# Nanobody variants against a Pectobacterium Rap1a immunity protein

The target was a Rap1a immunity protein domain-containing protein from Pectobacterium, and the sequence used may represent just one domain of it.

Target sequence: MKRLLLVGMLGLSFDTLATETVGNFSDGNDLNQWIKASKKIDQGIESNSDYLIHSRLVGYTTAIFDVGSNANLVCAQISNGVAVEQIVDIVGNYVEKHPEERSKSASRIAMDALIQAFPCKEK

Starting nanobody (VHH): DVQLVESGGGLVQAGGSLRLSCAASGFRVGRSLMYWGRQAPGKGREWVSGIRFGRRGTAYASSVKGRFTISRDNAKNTLYLQMNNLKPEDTALYYCAKLEDFVPGQEIYWGQGTQVTVSS

Here is the predicted structure of the unmutated complex.
């Protein structure tokens, strides 16, 4: 029963099985477009859809914050709280300052921004 | 730092009008849930009117509906309350408020208020 998996099985190479399963729904260009909607709201020139897009940005960035916090990658002081608008601004400012990174996945960009803003101390 | 500064209060005769302003700093009025409240002497705080994030909806207490209009100017980061046909029972300290979402909770920020006094 040894090695039969290599001969008769399409997926025997675990390298083949791991090649391409799931992409990313969003990248830095998507984040940048969502940030533009938020800026239209700030300027008083928004459409109704800009509120919906802003709400998507809030949900996305706060979800990444939760993942980073639970994984001990993002270390914000819980005793003072962290305002949701601050989390959104950290990600938004990072995306605006790094146009060269916008082809990367949105989750990677948001996580990198939050780790930089809330670094964990060495143990 | 969140700051809310109300202005536009004063003494007015019954049936008169006033326009209150709430100048905000440290956050964006357009991104926030905001409302006006009031406190009459010796009474608890009463919700007066609110403006909803993302739905553009306005809401009013039954005692002021049809007389008061809430609005905002996102570019000026300012909330307004237009008060028409004022009555003596509208006499109160009027304040604006912001609901702040925090991890892990929520807080309400209040201005110091502006006094409205309606004489009969």
């Amino acid at each position: 029963m040894k090695r039969l998996l290599l001969v008769g099985m399409l997926g025997l190479s675990f390298d083949t099985l791991a090649t391409e399963t799931v992409g990313n729904f969003s990248d830095g260009n998507d984040l940048n477009q969502w940030i533009k909607a938020s800026k239209k709201i700030d300027q008083g020139i928004e459409s109704n859809s800009d509120y919906l897009i802003h709400s998507r940005l809030v949900g996305y960035t706060t979800a990444i914050f939760d993942v980073g916090s639970n994984a001990n990658l993002v270390c914000a002081q819980i005793s003072n709280g962290v305002a949701v608008e601050q989390i959104v601004d950290i990600v938004g400012n990072y995306v605006e300052k790094h146009p060269e990174e916008r082809s990367k996945s949105a989750s990677r960009i948001a996580m990198d921004a939050l780790i930089q803003a809330f670094p964990c101390k060495e143990k | 730092d969140v700051q809310l500064v109300e202005s536009g209060g004063g003494l007015v005769q019954a049936g008169g009008s006033l326009r209150l302003s709430c100048a905000a700093s440290g956050f964006r009025v357009g991104r926030s849930l905001m409302y006006w409240g009031r406190q009459a002497p010796g009474k608890g705080r009463e919700w007066v009117s609110g403006i909803r994030f993302g739905r553009r909806g306005t809401a009013y207490a039954s005692s002021v509906k049809g007389r008061f209009t809430i609005s905002r100017d996102n570019a000026k980061n300012t909330l307004y309350l237009q008060m028409n046909n004022l009555k003596p029972e509208d006499t109160a300290l009027y304040y604006c408020a912001k609901l702040e979402d925090f991890v892990p909770g929520q807080e309400i920020y209040w201005g110091q208020g502006t006094q409205v006094t309606v004489s009969s």

Residues are numbered sequentially along each chain, without an antibody numbering scheme. Every structure and outcome here reflects a computational prediction of the interface, and none was measured in a laboratory.

## The site

One part of the target site was helical, offering the acidic Asp42, Glu85 and Asp89 along with Ile41, Tyr51 and His54. The other was largely nonpolar, comprising the Gly81–Val82–Ala83 loop and the helical residues Phe65, Ile78 and Val84.

In the starting binder, Arg28 and Arg31 of CDR1 formed salt bridges with the acidic cluster, while Phe53 of CDR2 lay against target Tyr51 and His54. Framework residues Arg72 and Asn74 hydrogen-bonded to the target's Tyr51 and Ile41 backbone, respectively. CDR3 residues 101–103 ran alongside target residues 81–84.

Each variant was compared with the baseline, meaning the best design up to that point.

## G54L

G54L was predicted to weaken binding. Gly54 in the binder's CDR2 had only grazed target Tyr51, and with leucine there the complex could not be modelled confidently. Added bulk or lost backbone freedom may have been responsible, but no reliable contacts were available to tell. Glycine was retained.

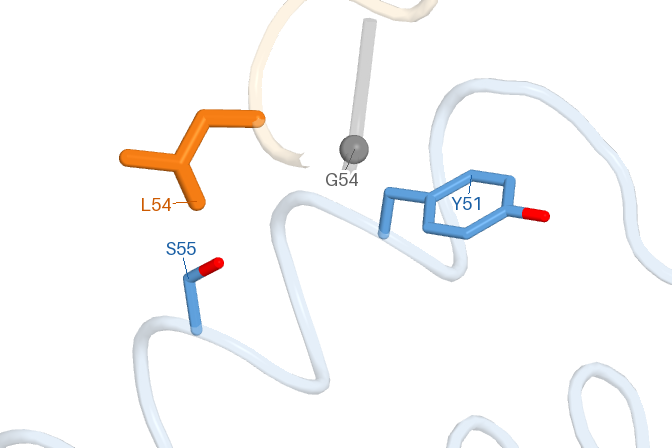
G54L is shown beside target Tyr51 and Ser55, with the old side chain in gray, the new one in orange and target residues in blue. Here and below, any dashes link polar atoms that lie close in one sampled model; the text goes by what most predictions agree on, which may be fewer bonds.

## D101R

Incorporating D101R boosted predicted affinity. At this CDR3 position, both aspartate and arginine rested on target Val84 and shared a main-chain hydrogen bond with it, while binder Glu100 gained contact with target Ala83. The charge reversal plausibly suited an acidic site, although no new salt bridge appeared. This variant became the baseline.

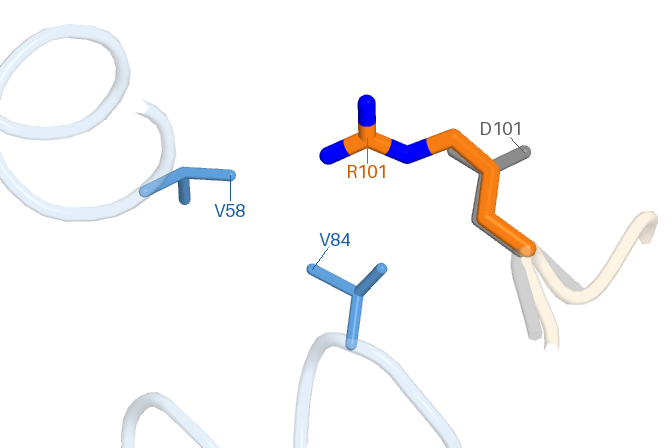
D101R is shown with target Val58 and Val84.

## F53P

F53P in the binder was expected to lower affinity sharply. Phe53 had leaned on target Tyr51, whereas the proline variant had no dependable binding geometry. Proline removes the aromatic ring and restricts the backbone, which may have unsettled CDR2 in this particular sequence context. The mutation was dropped.

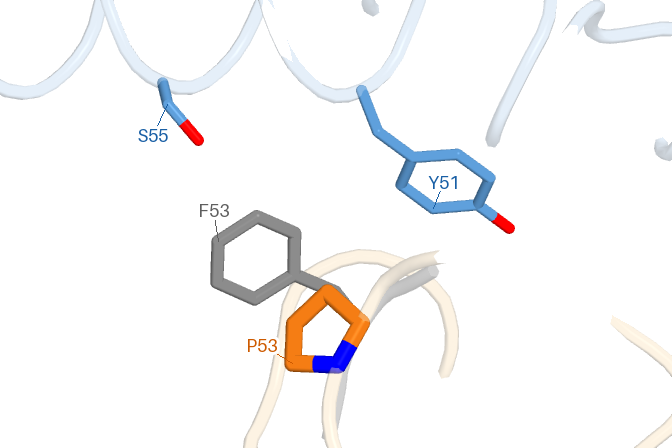
F53P is shown with target Tyr51 and Ser55.

## F102L

Carrying F102L, the binder was predicted to bind about as well as the baseline. Phe102 in CDR3 had covered target Gly81, Val82 and Ala83, and leucine kept only the Ala83 contact. A smaller hydrophobic side chain apparently sufficed, but it offered no advantage, and phenylalanine stayed.

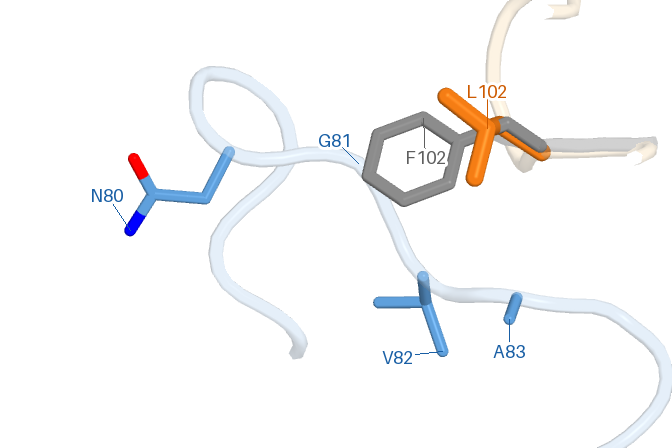
F102L is shown with target Asn80, Gly81, Val82 and Ala83.

## P104G

P104G improved predicted binding. Binder Pro104 had brushed target Ile78 and Gly81, and glycine kept only a faint contact with Ile78. The neighbouring binder Val103, however, now packed against target Val82. Removing the proline ring may have let CDR3 settle more closely along the target loop. The mutation joined D101R in the baseline.

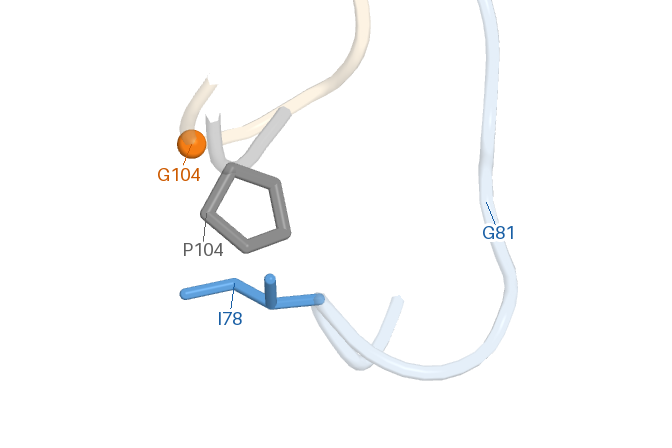
P104G is shown with target Ile78 and Gly81.

## F102L alongside Gly104

Incorporating F102L into the new baseline left computed affinity essentially unaltered. Once more, contact with target Gly81, Val82 and Ala83 narrowed to Ala83 alone. Tolerance of leucine thus held with either proline or glycine at binder position 104. The baseline kept Phe102.

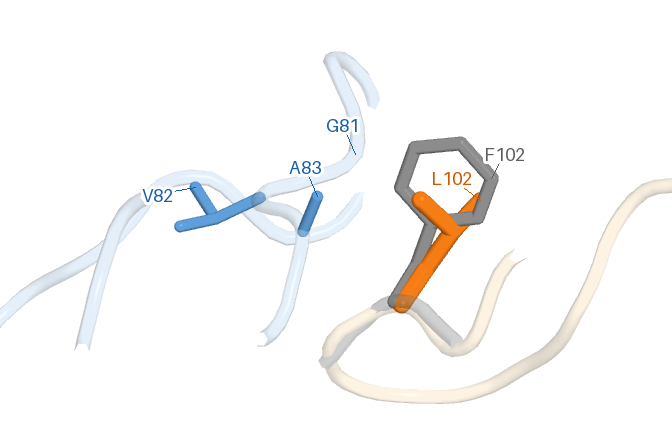
F102L is shown against target Gly81, Val82 and Ala83.

## G30Q, G54Y and F102N

G30Q, G54Y and F102N together were expected to lower affinity greatly. Both binder glycines had made only glancing contacts. In their place, Gln30 in CDR1 lay against target Ile41 and Asp42 and hydrogen-bonded to the latter, while Tyr54 met target Tyr51. Binder Val103 also reached target Ile78.

Against these gains, Asn102 scarcely touched the loop that phenylalanine had covered. Binder Arg28 lost its packing against target Asp42, and binder Asn74 lost hydrogen bonds to target Glu46 and Tyr51. The new contacts seemingly came at the expense of more useful ones, though no single mutation could be blamed. None was kept.

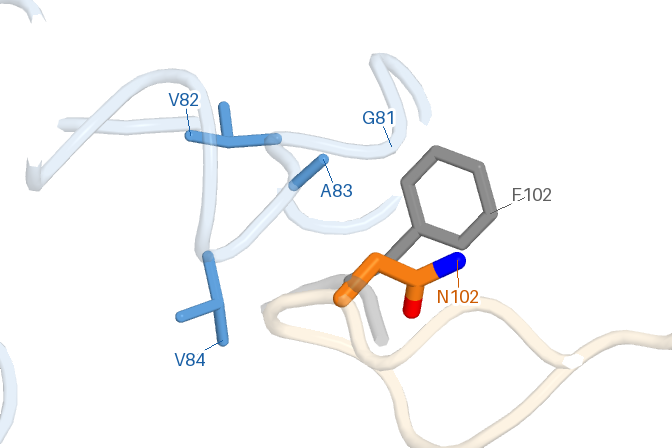
F102N is shown with target Gly81, Val82, Ala83 and Val84.

## R31D

Carrying R31D, the nanobody was modelled as a far weaker binder than the baseline. Arg31 in CDR1 had formed salt bridges with target Asp42 and Asp89 and rested against His54. The variant could not be placed on the target with confidence, probably because a carboxylate would face repulsion where arginine had supplied a countercharge. Arg31 stayed.

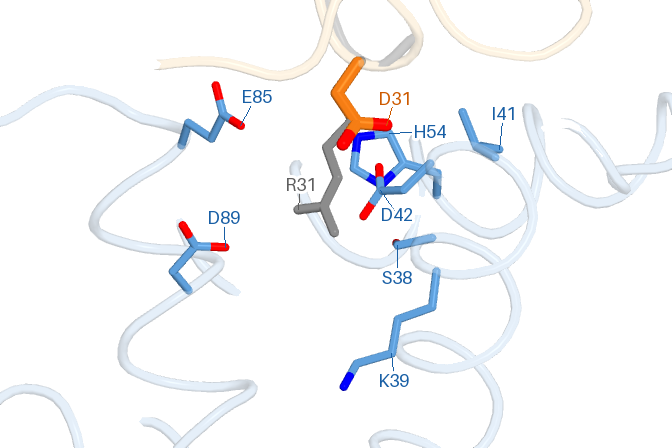
R31D is laid onto the earlier design's pose, among target residues including Asp42, His54, Glu85 and Asp89.

## F102D

F102D weakened predicted binding. Binder Asp102 still met target Val82 and Ala83 but no longer covered Gly81. A carboxylate is costly to withdraw from water, and this nonpolar stretch presumably offered little compensation. Since leucine had lost more contact without penalty, chemistry seemed to matter more than coverage. The baseline was unchanged.

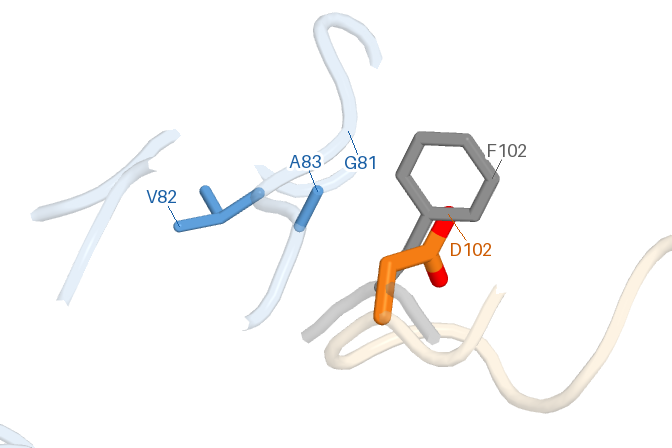
F102D is shown with target Gly81, Val82 and Ala83.

## R31N

Incorporating R31N greatly reduced predicted affinity. Binder Asn31 remained against target His54 and even added a hydrogen bond to it, but the salt bridges to target Asp42 and Asp89 disappeared. Because asparagine is neutral, the result suggested that losing the long, positive side chain was damaging even without an added negative charge. Arginine was again retained.

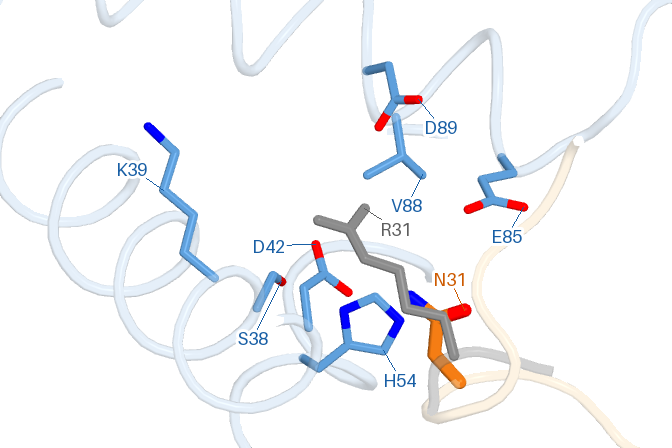
R31N is shown among target residues including Asp42, His54, Glu85 and Asp89.

## R101Y

R101Y in the binder was expected to lower affinity for the target. Tyrosine preserved both the packing and the main-chain hydrogen bond with target Val84, so the contacts did not explain the decline. Loss of longer-range attraction to the acidic site was one possibility. Arg101 remained.

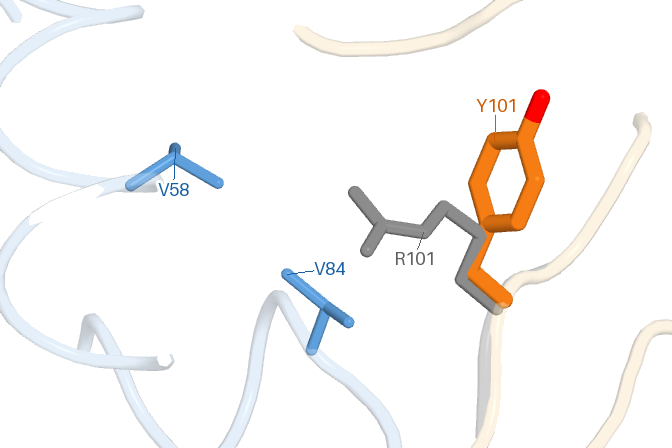
R101Y is shown with target Val58 and Val84.

## R101G

With R101G, the binder was predicted to bind less tightly than the baseline. Glycine kept the main-chain hydrogen bond to target Val84 but had no side chain to lay against it. Binder Phe102 also lost contact with target Val82, although framework Arg72 gained packing against target Tyr51. Lost charge and looser CDR3 packing may both have contributed, and the mutation was set aside.

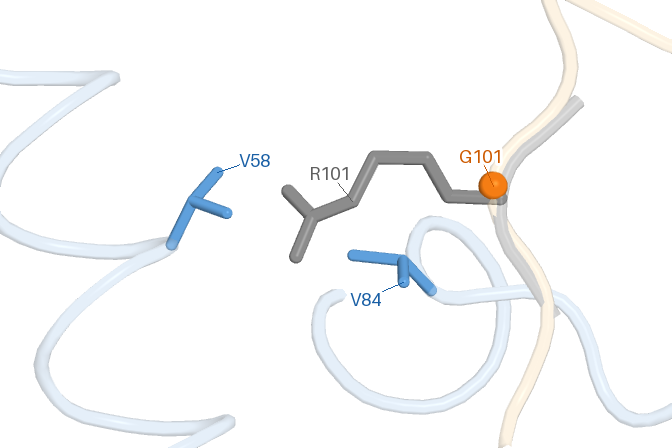
R101G is shown with target Val58 and Val84.

## F53P, L99G and F102L

F53P, L99G and F102L jointly had no appreciable effect on predicted binding. Binder Pro53 maintained contact with target Tyr51, and Leu102 covered target Gly81 and Ala83 but not Val82. Position 99 in CDR3 made no consistent target contact before or after. Elsewhere, binder Arg28 gained a backbone hydrogen bond with target Glu85, and binder Arg55 met target Asn48.

F53P had been very costly alone, so its effect evidently depended on context. The accompanying mutations or the Gly104 now in the baseline could have made the difference. The combination was not carried forward.

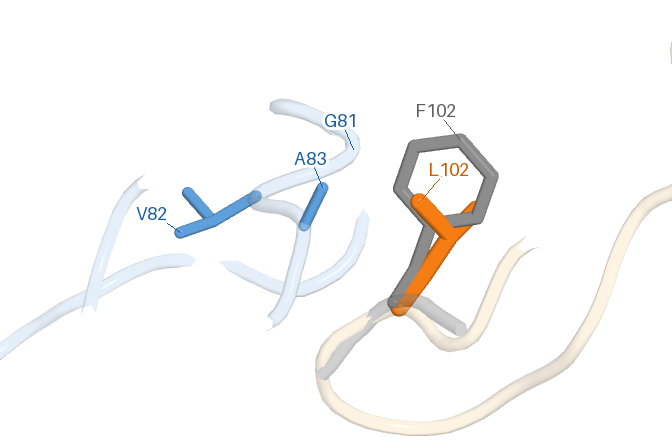
F102L, one of the combined mutations, is shown with target Gly81, Val82 and Ala83.

## F53G, F102L and G104S

Incorporating F53G, F102L and G104S raised computed affinity. Binder Gly53 only skimmed target Tyr51, where phenylalanine had packed. Leu102 kept target Gly81 and Ala83 but gave up Val82, and Ser104, like glycine, hardly touched target Ile78. The one gain was a backbone hydrogen bond between binder Arg28 and target Glu85.

That bond had also appeared in the preceding variant without a net benefit, so the contacts left the improvement largely unexplained. No mutation could be credited individually, and all three entered the baseline.

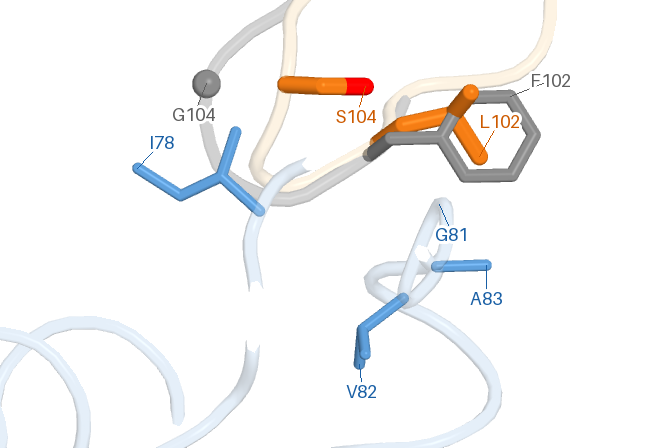
F102L and G104S are shown with target Ile78, Gly81, Val82 and Ala83.

## L102Y

L102Y in the binder was expected to leave affinity about the same. Tyrosine added target Val82 to the Gly81 and Ala83 contacts. Binder Arg55 gained a backbone hydrogen bond with target Asn48 and binder Arg72 settled against target Tyr51, while the backbone bond between binder Arg28 and target Glu85 was lost. Aromatic and aliphatic side chains again seemed interchangeable here, and Leu102 stayed.

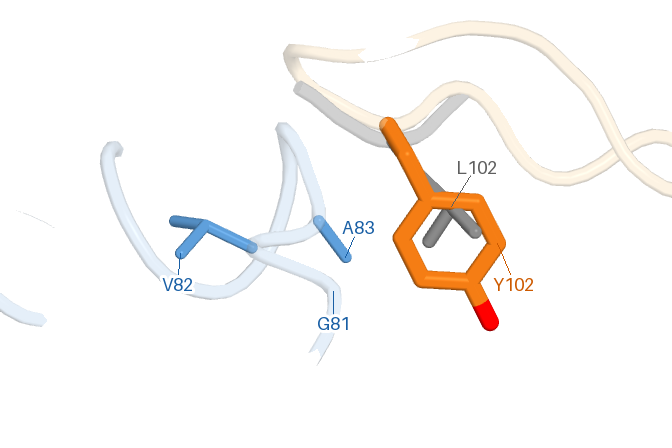
L102Y is shown with target Gly81, Val82 and Ala83.

## The resulting design

The best design overall differed from the start by F53G, D101R, F102L and P104S, the last by way of glycine. It was predicted to bind far better than the starting nanobody, and its interface was modelled with confidence.

Final sequence: DVQLVESGGGLVQAGGSLRLSCAASGFRVGRSLMYWGRQAPGKGREWVSGIRGGRRGTAYASSVKGRFTISRDNAKNTLYLQMNNLKPEDTALYYCAKLERLVSGQEIYWGQGTQVTVSS

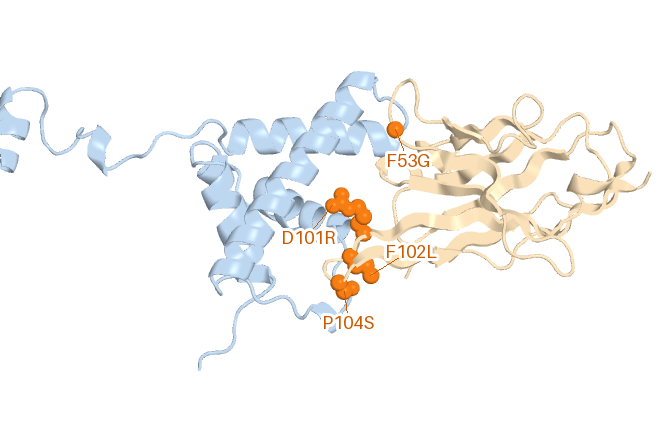
The whole final complex is shown with the target in pale blue, the binder in pale orange and the side chains that differ from the start as orange spheres.

## What the target wanted from a binder

The predictions favored positive charge facing the target's Asp42, Glu85 and Asp89, supplied by binder Arg28 and Arg31. The evidence was strongest for Arg31, as Arg28 was never mutated. Framework Arg72 and Asn74, also unvaried, provided hydrogen bonds around target Ile41, Glu46 and Tyr51.

Along the target loop, they favored main-chain pairing of binder positions 101 and 103 with target Val84 and Val82. Arginine was the best residue tried at 101, while leucine, phenylalanine and tyrosine served similarly at 102. Binder Val103 supplied nonpolar contact with target Phe65 and Val82. At binder position 104, glycine outperformed proline, and serine was compatible with the best design, which also needed no aromatic ring at 53.

The predictions disfavored aspartate or asparagine at binder position 31, aspartate at 101 or 102, and leucine at 54. Asn102 and Tyr54 were suspect only as part of a combination, and proline at 53 was a risk that depended on the surrounding sequence.